# A helical minibinder against an oxidoreductase dimerisation domain

## The starting design and how it sits

The target is a pyridine nucleotide-disulphide oxidoreductase dimerisation domain-containing protein from Actinomycetes, and the binder is a 70-residue helical protein.

Target: MFTTPELGRVGLSETEALHAGYGIRIATMPVSAIPRARTVGQLDGAWKAVVERGTDRILGAALHGRGSSEVIAVIHMAMLGDVPYQQLRDAVITHPTMAEGLQLLFSDAFLAP

Starting design: DEERRRYLLARGFTEADLDFLDALAANPEAARGFYEQMARNGGPGDPEEAQRLFSRYIDVSTDYLEEQAA

Predicted complex (target, then binder):
């Protein structure tokens, strides 16, 4: 059972994006997949992001888990810069950090077709 | 967290759903094949259903956390 983790949230929910007429892809990942979470023993939580089809821009995200209020800022800046999700997937983010999880979240393992 | 668990059960999650999600959280190695692991360990029957279960879990958990902050 996931417990009560820190929450970071930005942009549109899945429902909001669909209502606005976007074609979307959904990324979801348990925090336990993140090496830093395992190192510090803080495995509770999950991350979700909404990606726009065609442009590959991030429309929104909800992150629960250790450090989520800090990691959400990376997503927020990517959105402000119209940075497509691949830039986060392919970035060399410092290991080990919670932000490193963004590489996994947007990988083929967790971003659905 | 008994309160969060009750909240999730009230929103249509089954005990089996939550037990499965707890088991995956306890085994970080399973996270790389998360959706196939969910299906193999008694979750939804295919990876798409498993992803939808987890996505809904995140949405309902977000609602819970926002209510706690209010």
């Amino acid at each position: 059972m996931f417990t009560t983790p820190e929450l970071g949230r930005v942009g549109l929910s899945e429902t909001e994006a669909l209502h606005a007429g976007y074609g979307i892809r959904i990324a979801t990942m348990p925090v336990s997949a993140i090496p830093r979470a395992r190192t510090v023993g803080q495995l509770d939580g999950a991350w979700k992001a909404v990606v726009e089809r065609g442009t590959d821009r991030i429309l929104g995200a909800a992150l629960h888990g250790r450090g989520s209020s800090e990691v959400i800022a990376v997503i927020h800046m990517a959105m402000l810069g119209d940075v497509p999700y691949q830039q986060l997937r392919d970035a060399v983010i410092t290991h080990p950090t919670m932000a490193e999880g963004l590489q996994l979240l947007f990988s083929d393992a967790f971003l659905a077709p | 967290d008994e309160e969060r668990r009750r909240y999730l059960l009230a929103r249509g999650f089954t005990e089996a759903d939550l037990d499965f999600l707890d088991a995956l959280a306890a085994n970080p190695e399973a996270a790389r094949g998360f959706y196939e692991q969910m299906a193999r360990n008694g979750g939804p029957g295919d990876p798409e259903e498993a992803q939808r279960l987890f996505s809904r879990y995140i949405d309902v958990s977000t609602d819970y956390l926002e209510e706690q902050a209010a």

The structures here are models, so every effect on binding is a prediction, not a measurement.

The binder lays its fifth helix across the target's β-strands. Binder F54 rests on target T28, M29, P30 and A46, with I58 nearby against T28, A46 and K48. Binder S55 hydrogen bonds to target E14 and K48, while D59 forms a salt bridge with K48 despite the like charge of E14 close by.

Farther along, binder T62 and L65 meet target L7 and H64, and E66 pairs with target R9. Outside this helix, binder P28 lies against target S32 and R38, F34 touches P30, and Y35 hydrogen bonds to T28. Each design is compared with the parent sequence, meaning the best one so far.

## The fifth helix and the strands

The first design combines R to H at position 4, I to M at position 58 and E to D at position 66, and predicted affinity falls. Binder H4 gains a hydrogen bond to the backbone of target F2, and D66 keeps the salt bridge to R9. M58 reaches target W47 and H64 but leaves T28. A flexible methionine may fit less snugly than isoleucine, though its effect is not isolated. The parent stays.

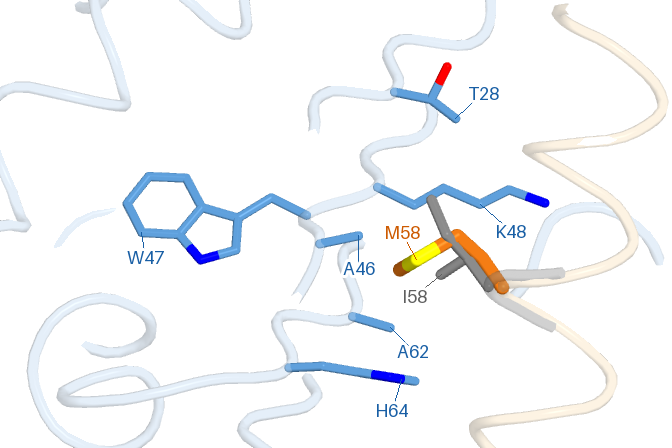
I to M at position 58 among target T28, A46, W47, K48 and H64, with the old side chain gray, the new one orange and target residues blue. Dashes in these pictures mark polar contacts in a single prediction; the description keeps to bonds found in a majority of the models.

Y to L at position 57, D to S at position 59 and E to D at position 66 are together predicted to weaken binding greatly. The model cannot place this binder reliably, and it is dropped. Y57 has no steady target contact in the parent, but serine cannot replace the salt bridge from D59 to target K48, a plausible part of the loss.

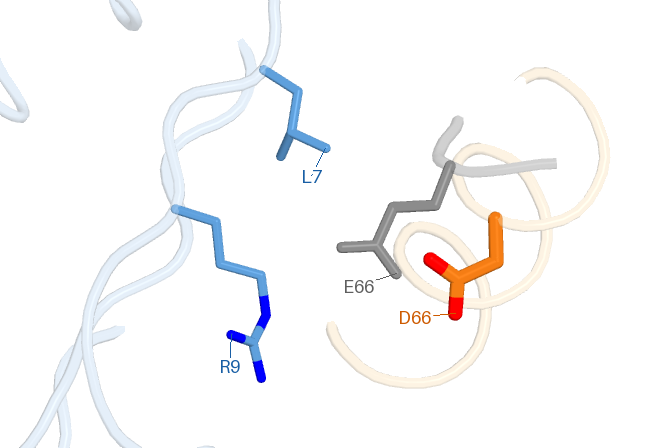
E to D at position 66 near target L7 and R9, with the variant laid onto the parent's pose.

With P to L at position 28 and F to I at position 54, predicted affinity is lower and the placement is again uncertain. Isoleucine probably cannot cover the patch around target T28 and P30 as a flat ring does, although the proline's contacts with target S32 and R38 are also at stake. Neither mutation is kept.

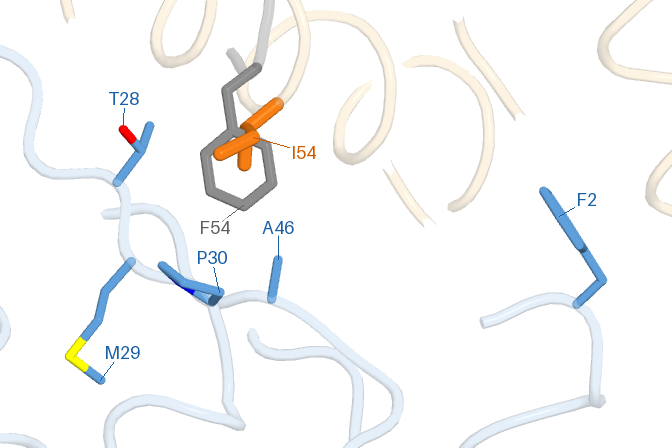
F to I at position 54 beside target T28, M29, P30 and A46.

## The rim and the surface from I26 to P30

R to W at position 32, on its own, is predicted to strengthen binding. The arginine only grazes target A109, and the tryptophan only grazes target R38, so the contacts do not explain the gain. Removing a positive charge near R38 might contribute. This becomes the parent sequence.

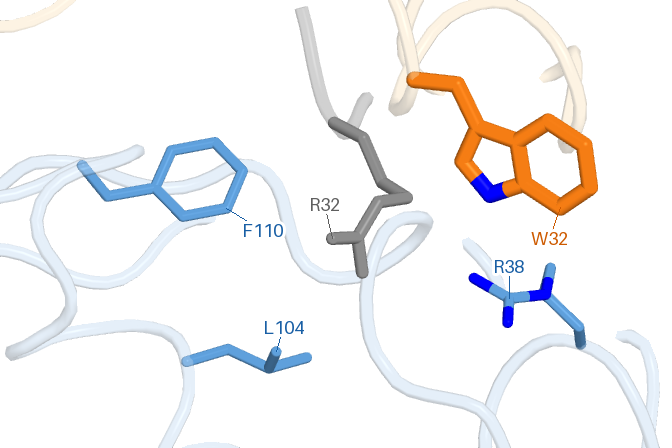
R to W at position 32 with target R38, L104 and F110.

The next design carries L to Y at position 24, Q to F at position 51 and F to Y at position 54, and predicted affinity rises. Where L24 merely brushes target S32, Y24 lies against P30. F51 turns the glutamine's glancing contacts into real packing with target I26, T28 and A112, and Y54 keeps T28, M29 and P30 while giving up A46.

The pose shifts: binder D59 settles against target K48, F34 leaves P30, and Y35 loses its hydrogen bonds to T28. Aromatic cover of this largely nonpolar surface seems to outweigh those losses, though no single ring can be credited. All three mutations are carried forward.

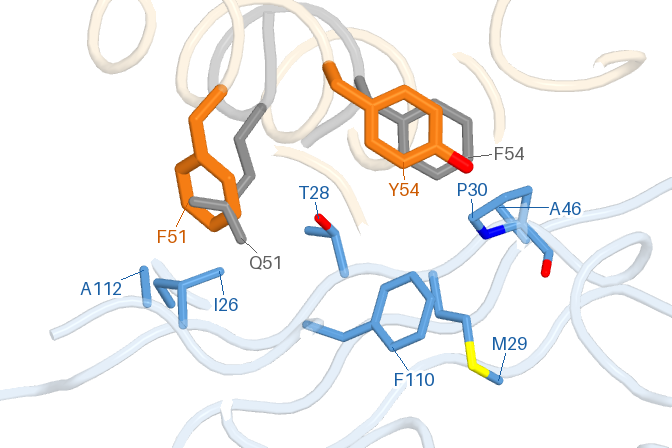
F to Y at position 54 and Q to F at position 51 over target I26, T28, M29, P30 and A112.

N to Y at position 27, F to V at position 34 and I to L at position 58 make a design far inferior by the score, with no dependable pose. In the parent, N27 hardly meets target S32, F34 makes a backbone-to-backbone hydrogen bond with target A109, and I58 sits over T28, A46 and K48. Valine favors helices poorly and might disturb that backbone bond, while leucine reshapes a central contact. The parent is unchanged.

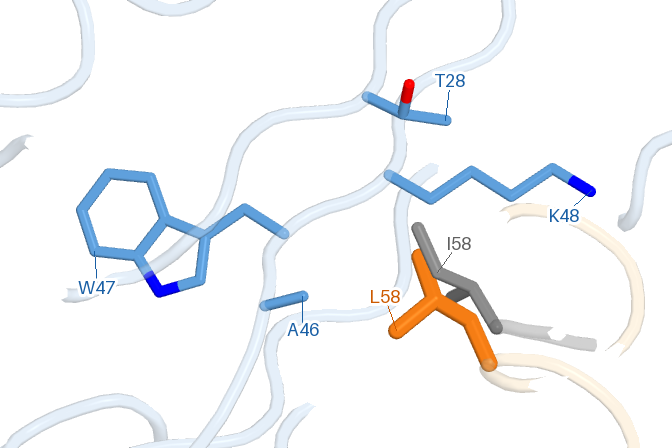
I to L at position 58 against target T28, A46, W47 and K48.

Y to R at position 54 with T to M at position 62 is predicted to destabilize the complex severely, and the pair is rejected. M62 actually extends the threonine's contact with target L7 to A62, L63 and H64. R54, however, loses M29 and P30 and scarcely reaches T28, so replacing the ring with a flexible, charged chain is the likelier cause.

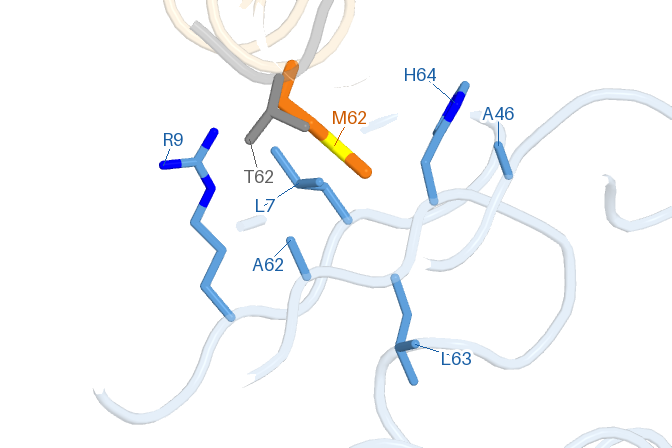
T to M at position 62 among target L7, R9, A62, L63 and H64.

## The two flanks, around S32 and L7

Predicted affinity falls with A to Q at position 31 and E to D at position 66, so the parent stands. The alanine's close contact with target A33 gives way to light touches on A33, R38 and F110. D66 still pairs with target R9 but loses the glutamate's packing against L7 and R9, and binder D59 eases off K48. Aspartate appears to supply the charge without enough reach.

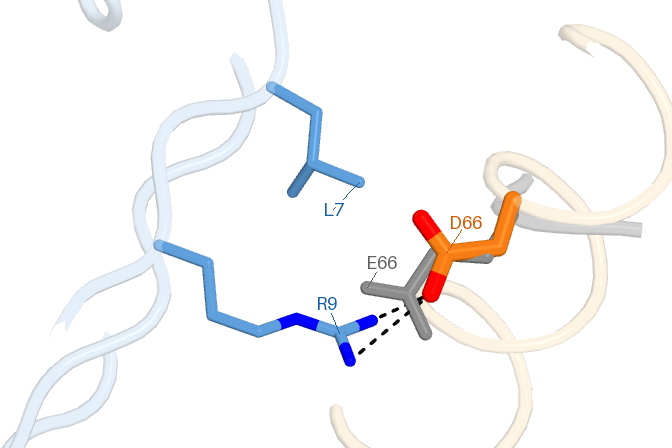
E to D at position 66 beside target L7 and R9.

A to L at position 25 with F to V at position 34 is predicted to weaken binding sharply, and is set aside without a trustworthy pose. Both parent residues bond through their backbones, A25 to target S32 and F34 to target A109. Such bonds need a close, precise approach, which added bulk at 25 or β-branching at 34 could spoil.

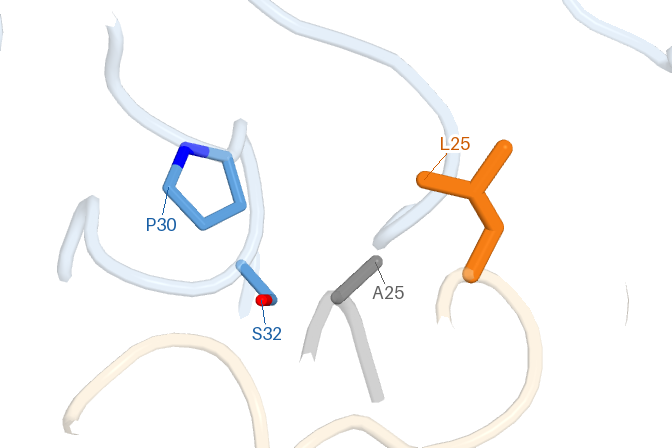
A to L at position 25 near target P30 and S32.

For A to T at position 31, F to L at position 51 and L to R at position 65, predicted affinity is much lower. T31 loses target A33, and L51 retains only a faint touch on T28, suggesting that leucine cannot span the ring's site between I26 and A112. R65 trades target H64 for L7 and a hydrogen bond to the P5 backbone. In the shifted pose binder T62 hydrogen bonds to H64, but Y54 leaves M29 and E66 leaves L7. The new polar contacts apparently do not repay the lost packing, and nothing is kept.

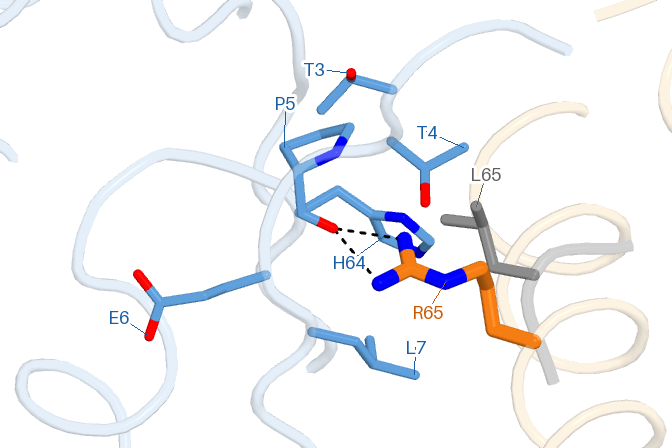
L to R at position 65 with target P5, L7 and H64.

A to F at position 25, S to Q at position 55 and L to N at position 65 bring a steep fall in predicted affinity and leave the binding mode unresolved. The parent, which remains, uses its small S55 to hydrogen bond with target E14 and K48, a spacing that glutamine may overshoot. Phenylalanine could also crowd the approach to target S32, and asparagine offers H64 less nonpolar surface than leucine.

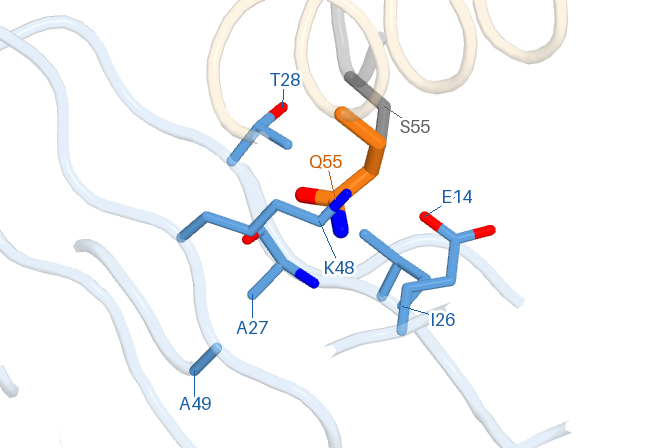
S to Q at position 55 near target E14, T28 and K48, with the variant laid onto the parent's pose.

Pairing A to F at position 31 with L to P at position 65 is predicted to destabilize the complex strongly. No reliable pose emerges, and both are discarded. Proline would be expected to break the helix where it meets target H64, and a ring may not fit where alanine sits against target A33.

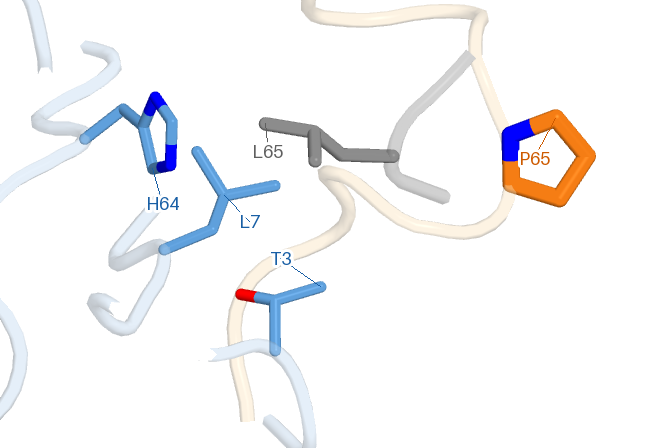
L to P at position 65 near target T3, L7 and H64, with the variant laid onto the parent's pose.

## Around H64, K48 and R38

S to E at position 61 leaves predicted affinity essentially unchanged. The serine has no steady partner and the glutamate just skims target H64, so this position seems peripheral. The parent keeps its serine.

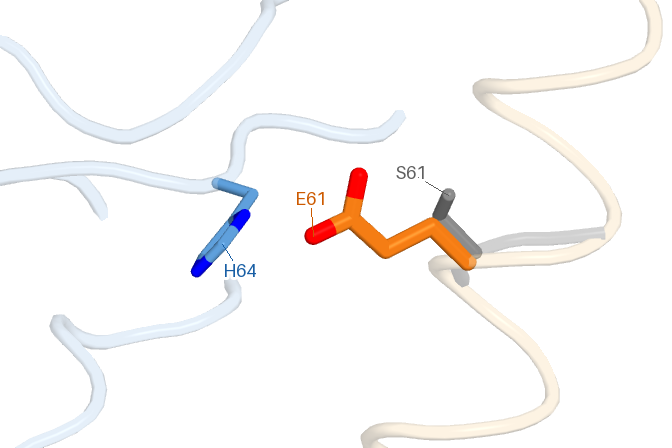
S to E at position 61 beside target H64.

Q to Y at position 37 with T to F at position 62 is predicted to stabilize the complex. Neither residue at 37 makes steady contact with the target. F62, in contrast, spreads from target L7 onto R9, A62 and H64, although binder Y54 loses M29. The ring probably fills space that threonine leaves open, but an indirect contribution from Y37 cannot be excluded. Both enter the parent sequence.

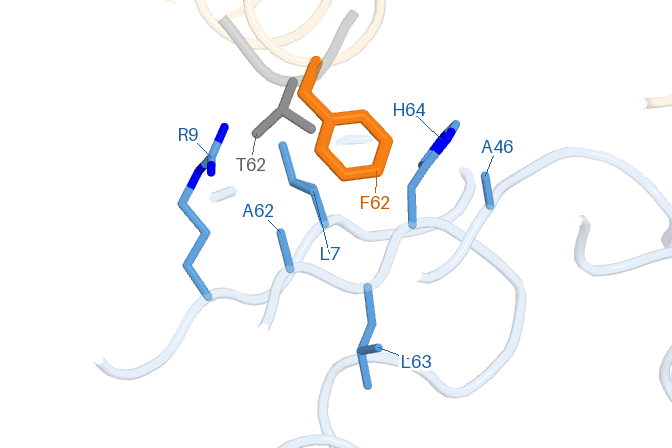
T to F at position 62 among target L7, R9, A62 and H64.

With D to I at position 59 and F to V at position 62, predicted affinity is far lower and the model finds no convincing placement. Isoleucine escapes the like charge of target E14 but forfeits the salt bridge to K48, and valine is presumably too short to replace the ring. The parent is retained.

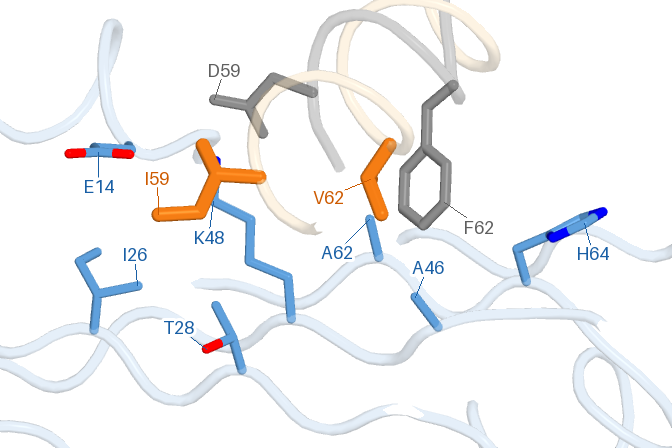
F to V at position 62 and D to I at position 59 with target E14, K48, A62 and H64.

P to D at position 28, A to Q at position 31 and F to M at position 34 leave the design about level by the score, and are not adopted. D28 turns a marginal contact with target R38 into packing and a salt bridge, while M34 loses the backbone bond to target A109, so the two may cancel. Q31 keeps the contact with target A33, suggesting that glutamine is tolerable in this setting.

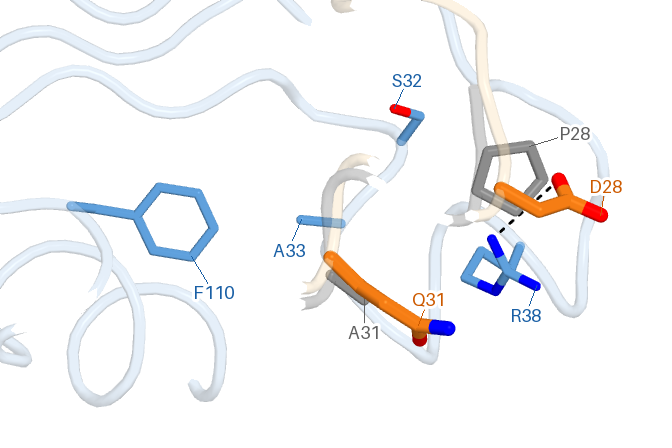
A to Q at position 31 and P to D at position 28 near target S32, A33 and R38.

## What this target wants

The best design overall is the one that introduces Y37 and F62, on top of Y24, W32, F51 and Y54. Its modeled interface is confident, and its predicted affinity is far higher than that of the starting design.

Final design: DEERRRYLLARGFTEADLDFLDAYAANPEAAWGFYEYMARNGGPGDPEEAFRLYSRYIDVSFDYLEEQAA

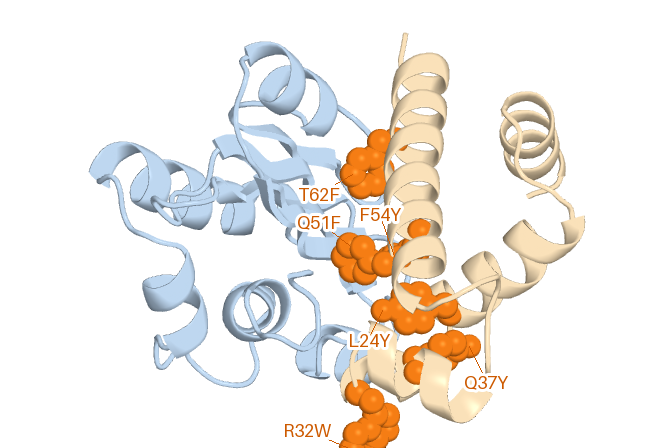
The whole final complex, with the target pale blue, the binder pale orange and side chains that differ from the start as orange spheres.

The predictions favor aromatic side chains over the target's strands: binder Y24 on P30, F51 on I26, T28 and A112, Y54 on T28 and P30, and F62 among L7, R9, A62 and H64. Binder I58 fills the middle, and L65 covers target H64. W32 is also favored, for reasons the contacts leave open.

Around this packing, they favor a small hydrogen-bonding S55 for target E14 and K48, an acidic D59 for K48, and the full length of E66 for R9 and L7. On the other flank, binder A25 and F34 hold backbone bonds to target S32 and A109.

The things to avoid, judged from designs with several mutations at once, are loss of the rings at binder positions 51, 54 and 62, loss of the acid at 59, a shorter acid at 66, bulk at 25, valine at 34, and polar residues or proline at 65. Extra hydrogen bonds or salt bridges do not reliably raise predicted affinity, and the predictions lean instead toward well-fitted aromatic packing with the existing charge pairs intact.